Target sequence: MEIIKVMLVEDEEFWRQNITFELKQVPDIEVTIVAASKSEAFEKFCPSKVDVALVDLCLTKHQFDGLEIVKALTERNLERIIVLTSIREREIILKAFDYGTINYITKSSCKDIVASIREAYYNRVSIHSDVSNVLINELKRERKVKVLTPLEREVYDLREQGLNKKQIAQKLYKSIETIKSHLKIIKSKIN

Starting binder sequence: SEEEQLARFTERFLELAEEKLEEIMEIGDLGSEEGKELFEEFAFFMYKGVKTLIYLIAAIARQ

Backbone model:
């Protein structure tokens, strides 16, 4: 039986202890590195000791630490990074995948973490249902906006944020008639 | 000890479940999206609390 070497990055003592305890119950998983901070994660990371990393994005109230760890581990050639976090915001999920995570699991779904570790190790990742629709919807959006010019994309994105024509015109320093014209062009290009 | 650690996990998860139940009662609408999310968190903390209690009982029985 191959032993999967896991690195855990989690700043809360309670969660660090609980996750470590849960993983110890599993015979094919060994927690080889435990880090409570970005600096500790970089200090302790050793490629030969880690097959899969579990990274909490919310290491402090500053979410940047966890995403920066994902990015840095990817840059250090760790391919198998799973985010395990309470954060459910669309933009954060997308950024985690941009930075190199291969799966994203909320802490309320942590019953699935052992299966996700094994899937990652054996290159059989099933994107977790916590985030699969976010990824599918972003792919659909990217296909739509691909045909837009940079200005048309700015207008489209502001409209999708809920701004009306007047607000868009003010923000982009354009006339309302220019914005109306661009919206018509956008509609004809995207359907 | 393992038993002390399992007791702390059990207590903490049940406390978290109770906090979520109080939040649910405050909003009064379990059918809303906020209410459904709070109920999912409540159910999760209850699950973790029961699971760690089972481990605690098993650890005590092995003494």
């Amino acid at each position: 039986m191959e032993i999967i070497k896991v690195m855990l990055v989690e700043d809360e003592e309670f969660w660090r202890q609980n996750i470590t305890f849960e993983l110890k119950q599993v015979p094919d998983i060994e927690v080889t590195i435990v880090a409570a901070s970005k600096s500790e994660a970089f200090e302790k990371f050793c490629p030969s000791k880690v097959d899969v990393a579990l990274v909490d994005l919310c290491l402090t109230k500053h979410q940047f630490d966890g995403l920066e760890i994902v990015k840095a581990l990817t840059e250090r050639n760790l391919e198998r990074i799973i985010v395990l976090t309470s954060i459910r915001e669309r933009e954060i999920i997308l950024k985690a995948f941009d930075y190199g995570t291969i799966n994203y699991i909320t802490k309320s779904s942590c019953k699935d973490i052992v299966a996700s570790i094994r899937e990652a190790y054996y290159n059989r990742v099933s994107i977790h249902s916590d985030v699969s629709n976010v990824l599918i919807n972003e792919l659909k959006r990217e296909r739509k906006v691909k045909v837009l010019t940079p200005l048309e994309r700015e207008v489209y994105d502001l409209r999708e944020q809920g701004l009306n024509k007047k607000q868009i015109a003010q923000k982009l320093y354009k006339s309302i008639e220019t914005i109306k014209s661009h919206l018509k062009i956008i509609k004809s290009k995207i359907n | 000890s393992e038993e002390e650690q399992l007791a702390r996990f059990t207590e903490r998860f049940l406390e978290l479940a109770e906090e979520k139940l109080e939040e649910i009662m405050e909003i009064g609408d379990l059918g809303s999206e906020e209410g459904k999310e709070l109920f999912e968190e409540f159910a999760f903390f209850m699950y973790k609390g029961v699971k760690t209690l089972i481990y605690l009982i098993a650890a005590i029985a092995r003494q």

The target was a bacterial response regulatory domain-containing protein, and the binder a 63-residue minibinder that met it with two helices. The site centred on a helical stretch of the target bearing Phe14, Trp15, Gln17, Asn18, Phe21 and Glu22, with Lys107, Ser108 and Cys110 nearby. The binder's first helix laid Leu6, Phe9, Arg12 and Phe13 against that stretch, while its second contributed Phe44, Phe45, Lys48, Lys51 and Tyr55. All structures and outcomes here were computed from models of the interface, and none was measured. Each variant was made from, and compared with, the best design so far, called the template.

F9I+F44Y ranked far lower than the starting design. The binder's Phe9 had lain across target Phe14, Gln17, Asn18 and Phe21, and its Phe44 against target Trp15, Lys107, Ser108 and Cys110. Isoleucine gives up a broad, flat ring, while tyrosine adds a hydroxyl that needs room and a polar partner. No reliable pose emerged, so neither substitution could be singled out.

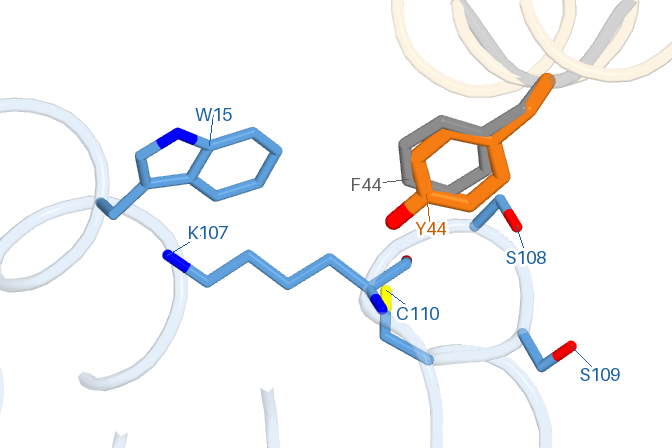
F44Y laid onto the earlier design's pose, with the old side chain in gray, the new one in orange, and target Trp15, Lys107, Ser108, Ser109 and Cys110 in blue. In every panel, a dashed line is a polar contact in that particular model; a bond that most other predictions lack is treated as absent in the text.

F13M+Y55N was predicted to destabilize the complex severely. In the template, binder Phe13 rested on target Phe14, Trp15 and Asn18, and binder Tyr55 on target Phe21. The variant could not be placed with confidence. Trading these rings for a flexible methionine and a short, polar asparagine plausibly left the target's aromatic surface poorly covered.

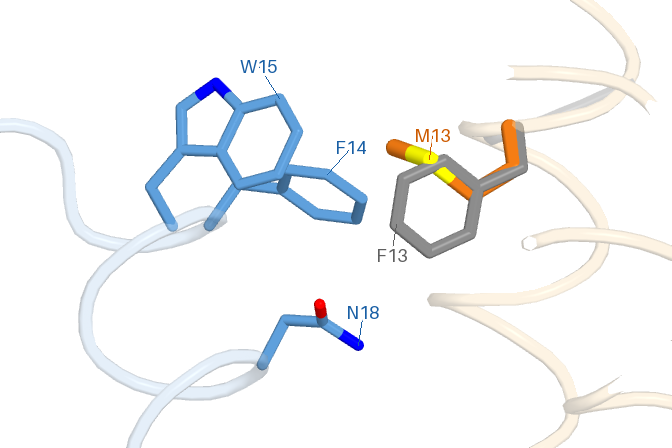
F13M superimposed on the earlier design's pose, near target Phe14, Trp15 and Asn18.

L16M+G49F ranked higher and became the template. Leu16, on the binder's first helix, had made no consistent contact, but Met16 packed against target Phe14 and Trp15. Methionine is longer and unbranched, and its polarizable sulfur suits aromatic neighbours. Binder position 49 had no lasting contact as either glycine or phenylalanine, though replacing glycine can steady a helix, so either substitution may have helped.

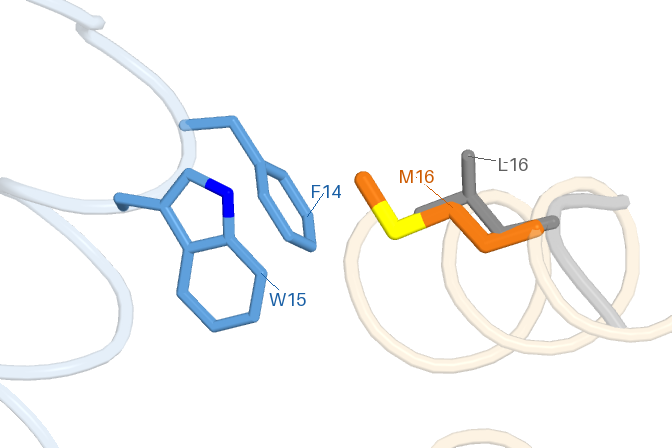
L16M beside target Phe14 and Trp15.

L6R+K48Q was inferior by the score. Binder Lys48 had hydrogen-bonded to target Asn18 and formed a salt bridge with target Glu22, whereas Gln48 only grazed target Cys110. Binder Arg6 still lay on target Phe21, as leucine had, and that ring gained contact with binder Gln5 while losing binder Tyr55. The cost could have come from this rearrangement, from position 48, or from both.

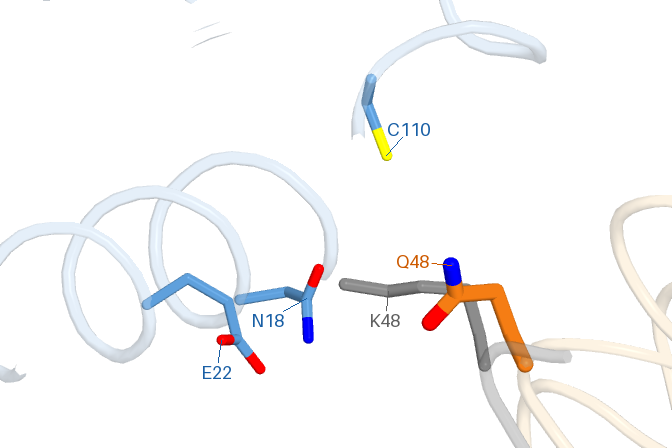
K48Q with target Asn18, Glu22 and Cys110.

T52N+Y55R was predicted to stabilize the complex, and both substitutions were carried forward. Arg55, on the binder's second helix, kept tyrosine's packing on target Phe21 and added a salt bridge to target Glu22. Arginine suits such a spot because its long stem can lie along a ring while its charged tip meets a carboxylate. Binder Asn52 brushed target Asn18, where threonine had made no regular contact, and binder Phe44 slipped off target Trp15. The new salt bridge was the likeliest benefit, though it was not tested alone.

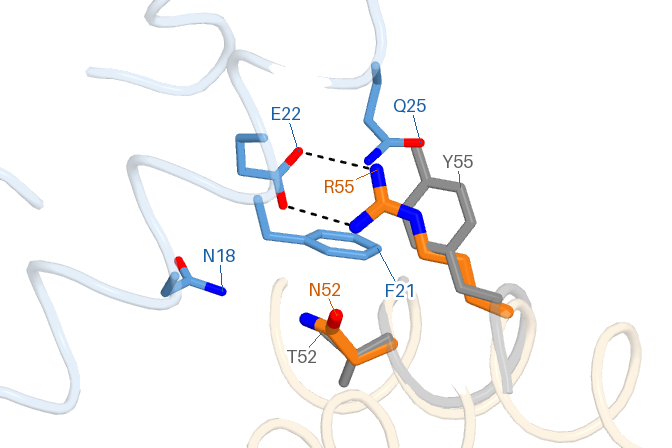
Y55R and T52N with target Asn18, Phe21, Glu22 and Gln25.

E2W+F44Y ranked far below this template and yielded no dependable pose. Binder Glu2 had only skimmed target Phe21, while binder Phe44 sat against target Lys107 and Ser108. This was the second large drop involving Tyr44, suggesting that its hydroxyl was hard to accommodate, although the bulky tryptophan may also have interfered.

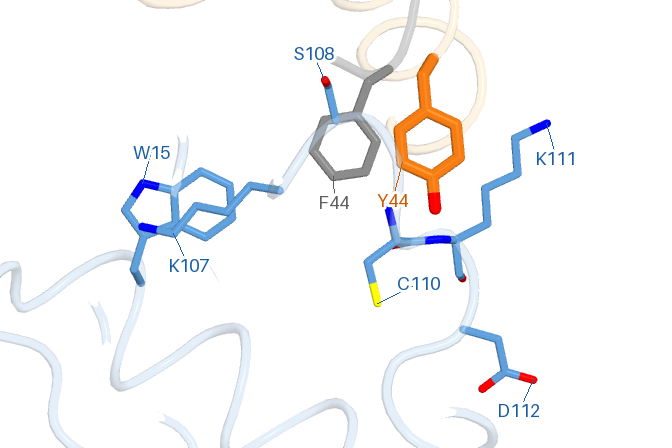
F44Y laid onto the earlier design's pose, among target Trp15, Lys107, Ser108, Cys110, Lys111 and Asp112.

F13V+K51R was greatly inferior by the score, and its placement was uncertain. Valine is short, favors helices poorly, and probably could not span target Phe14, Trp15 and Asn18 as binder Phe13 had. Arginine retained the charge with which binder Lys51 had paired with target Glu22, making valine the more likely culprit.

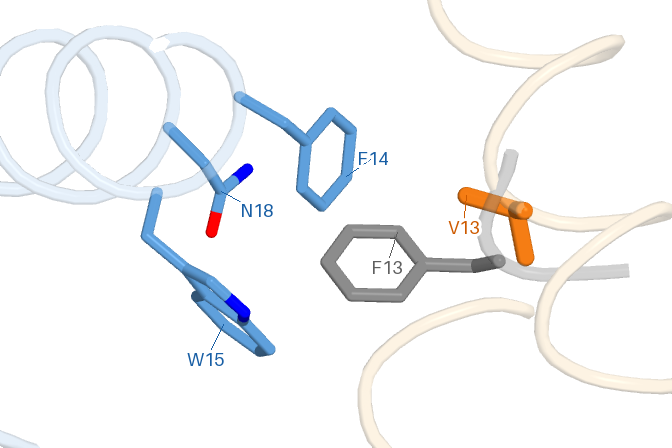
F13V superimposed on the earlier design's pose, with target Phe14, Trp15 and Asn18.

E37I+K48M ranked higher and took over as the template. Binder Glu37 had scarcely reached Arg88, in a target loop, whereas Ile37 packed against it, a reminder that arginine offers a hydrocarbon stem as well as a charge. Binder Met48 touched target Asn18 and Glu22 only lightly, giving up lysine's hydrogen bond and salt bridge. Those bonds were evidently dispensable here, perhaps because binder Lys51 and Arg55 both paired with that glutamate. Whether methionine helped or was merely tolerated remained open.

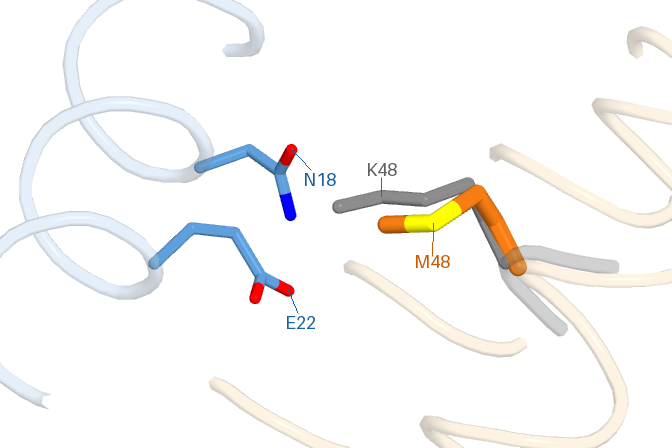
K48M near target Asn18 and Glu22.

L6M+F44I was predicted to destabilize the complex greatly. Binder Met6 lost leucine's hold on target Phe21, and binder Ile44 kept only Ser108 of the target patch that phenylalanine had covered, which included Lys107 and Cys110. The pose shifted, taking binder Phe9 off target Phe14, Gln17 and Asn18. Binder Arg12 found a salt bridge to target Glu13, and binder Met16 reached target Glu13 and Gln17, but these gains apparently could not replace the lost packing.

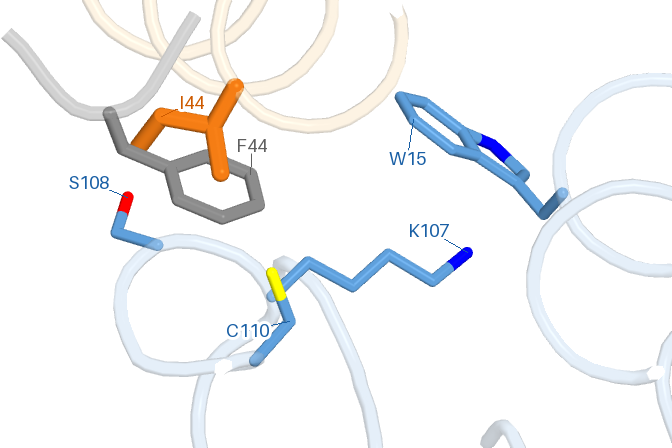
F44I with target Trp15, Lys107, Ser108 and Cys110.

Q5L+F44G also ranked much lower. Binder Leu5 packed on target Phe21, which glutamine had only brushed, but Gly44 had no side chain to fill the space by target Lys107, Ser108 and Cys110. On the binder's first helix, Leu6 lost target Phe21, Phe9 lost target Phe14, and Phe13 lost target Trp15, while Arg12 and Met16 picked up target Glu13 and Glu12, respectively. The spread of these losses suggested that Phe44 helped seat the whole binder.

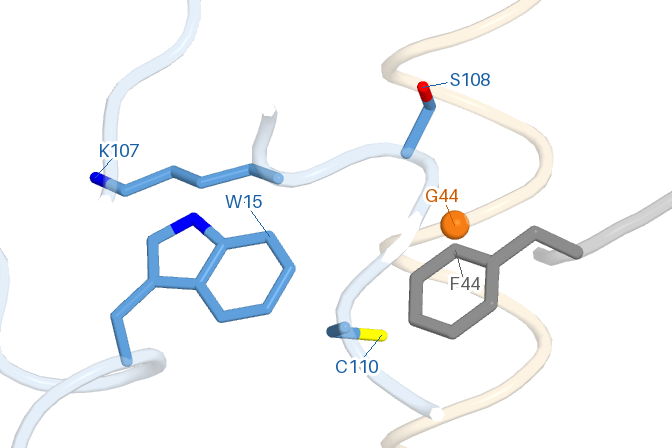
F44G with target Trp15, Lys107, Ser108 and Cys110.

R8Q+E41L was far inferior by the score, with no trustworthy pose. Binder Arg8 had made only glancing contact with target Phe14 and Gln17, but binder Glu41 had formed a salt bridge with target Arg88. Leucine cannot answer that charge, which offered the readiest explanation.

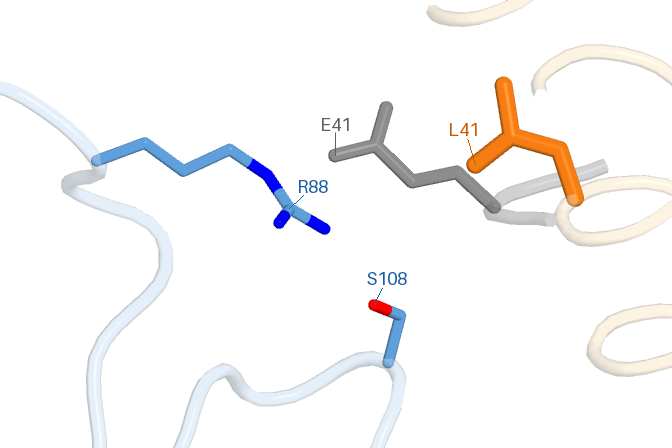
E41L laid onto the earlier design's pose, beside target Arg88 and Ser108.

F13H+R55A was predicted to be strongly destabilizing, and the binder's position was unresolved. Histidine is aromatic but smaller and more polar than binder Phe13, probably a poorer match for target Phe14 and Trp15. Alanine is too short to reproduce binder Arg55's packing on target Phe21 and has no charge to offer target Glu22. Either loss might have been enough.

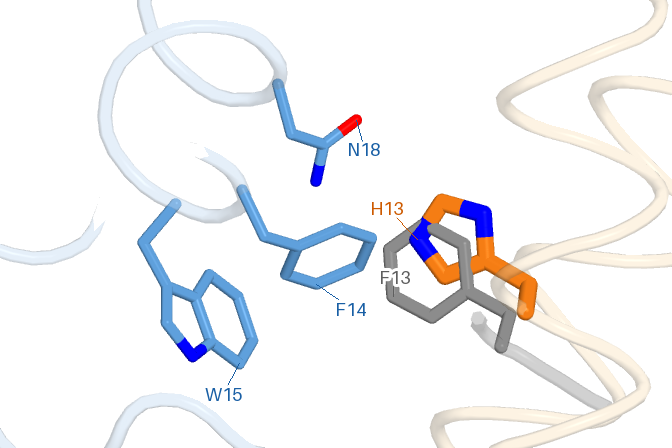
F13H with target Phe14, Trp15 and Asn18.

E41D+N52D ranked lower. Binder Asp41 preserved the salt bridge to target Arg88 despite its shorter reach. Binder Asn52 had lightly touched target Asn18 and Glu22, and Asp52 now placed a negative charge close to that glutamate, so repulsion was a likely cause. Target Phe21 also lost its packing with binder Arg55, although it gained binder Glu2.

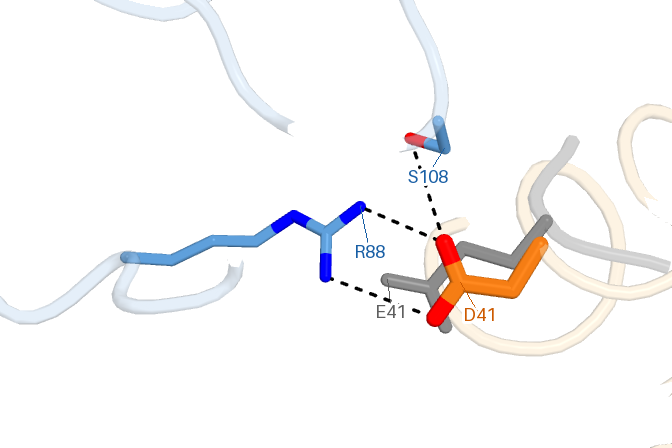
E41D beside target Arg88 and Ser108.

M16W+E41W fell far below the template in rank and had no convincing pose. Binder Met16 had fitted against target Phe14 and Trp15, where a rigid tryptophan may have been too bulky. Trp41 removed the binder's acidic partner for target Arg88, as leucine had done earlier, and added bulk of its own.

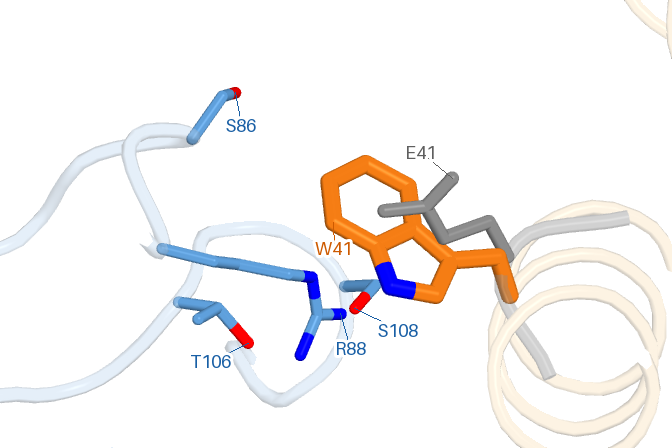
E41W superimposed on the earlier design's pose, among target Ser86, Arg88, Thr106 and Ser108.

L6I+F13M was much inferior by the score and could not be positioned reliably. Isoleucine branches closer to the backbone than leucine, which may have spoiled binder position 6's fit on target Phe21. Methionine again replaced the binder ring that covered target Phe14, Trp15 and Asn18, and its recurrence suggested that hydrophobicity alone was not enough at position 13.

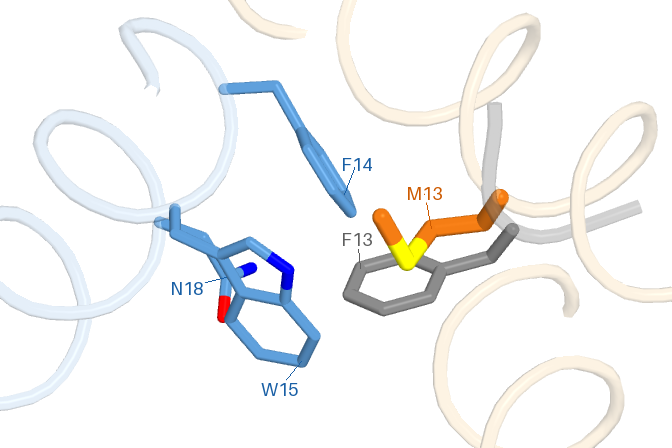
F13M with target Phe14, Trp15 and Asn18.

F9A+M16R was predicted to destabilize the complex heavily, leaving no credible pose. Alanine removed the binder ring that had spanned target Phe14, Gln17, Asn18 and Phe21, and arginine brought a charge to where binder Met16 had met target Phe14 and Trp15. Both plausibly eroded the same nonpolar contact surface.

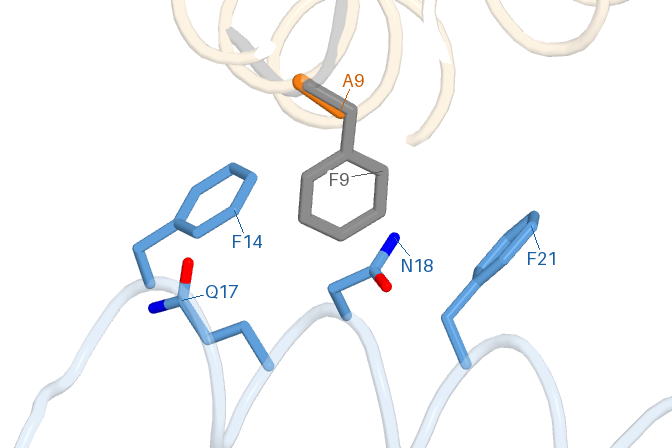
F9A laid onto the earlier design's pose, with target Phe14, Gln17, Asn18 and Phe21.

F9Y+F44L ranked far lower. Binder Tyr9 still packed on target Phe14, Asn18 and Phe21, and hydrogen-bonded to the backbone of target Gln17. Binder Leu44 held target Ser108 and Cys110 but lost Lys107. Target Arg88 switched its salt bridge from binder Glu41 to Glu40, and binder Arg55 left target Phe21, while binder Arg8 bonded to target Gln17 and binder Met48 packed on target Glu22. These contacts did not readily explain so large a drop, though it matched the other replacements of Phe44.

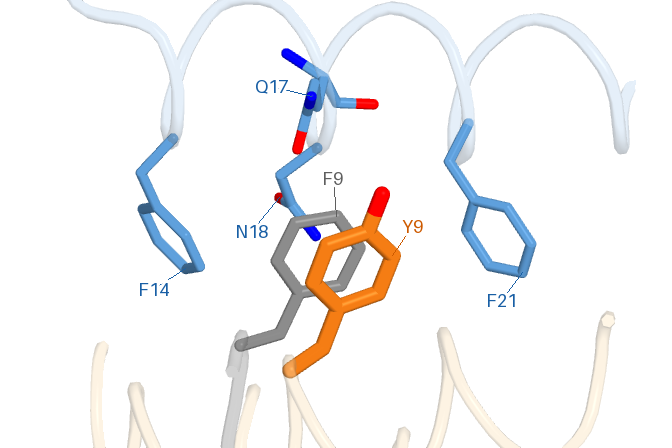
F9Y with target Phe14, Gln17, Asn18 and Phe21.

The best design overall was the template formed by E37I+K48M, which carried L16M+E37I+K48M+G49F+T52N+Y55R relative to the start. It ranked far higher than the starting design and had a confidently predicted interface.

Final binder sequence: SEEEQLARFTERFLEMAEEKLEEIMEIGDLGSEEGKILFEEFAFFMYMFVKNLIRLIAAIARQ

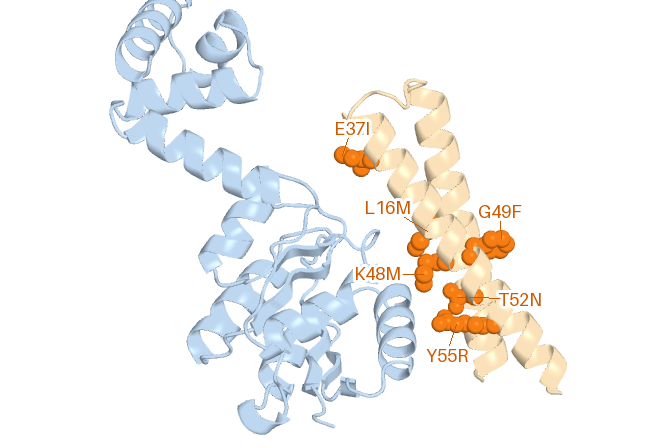
The whole final complex, with the target in pale blue, the binder in pale orange, and side chains that differ from the start as orange spheres.

Substitutions always came in pairs, so the preferences at single positions are inferences. Above all, the predictions favored phenylalanine at binder positions 9 and 13, against the target's aromatic helix face, and at 44, against target Lys107, Ser108 and Cys110. Every variant that replaced one of these ranked far lower, even with tyrosine at 9 or 44. Around them, the favored binder had Leu6 on target Phe21, a flexible, nonpolar Met16 on target Phe14 and Trp15, and the unchanged Arg12 and Phe45 on target Phe14 and Trp15, respectively.

At the charged parts of the site, the predictions favored long, positive side chains at binder positions 51 and 55 for target Glu22, with Arg55 also covering target Phe21. Target Arg88 was best met by an acidic binder residue at 41 and a nonpolar one at 37, while binder position 48 needed no charge. They argued against shrinking the phenylalanines, placing a short side chain at 55, putting tryptophan or arginine at 16, removing the acid at 41, or bringing a negative charge next to target Glu22.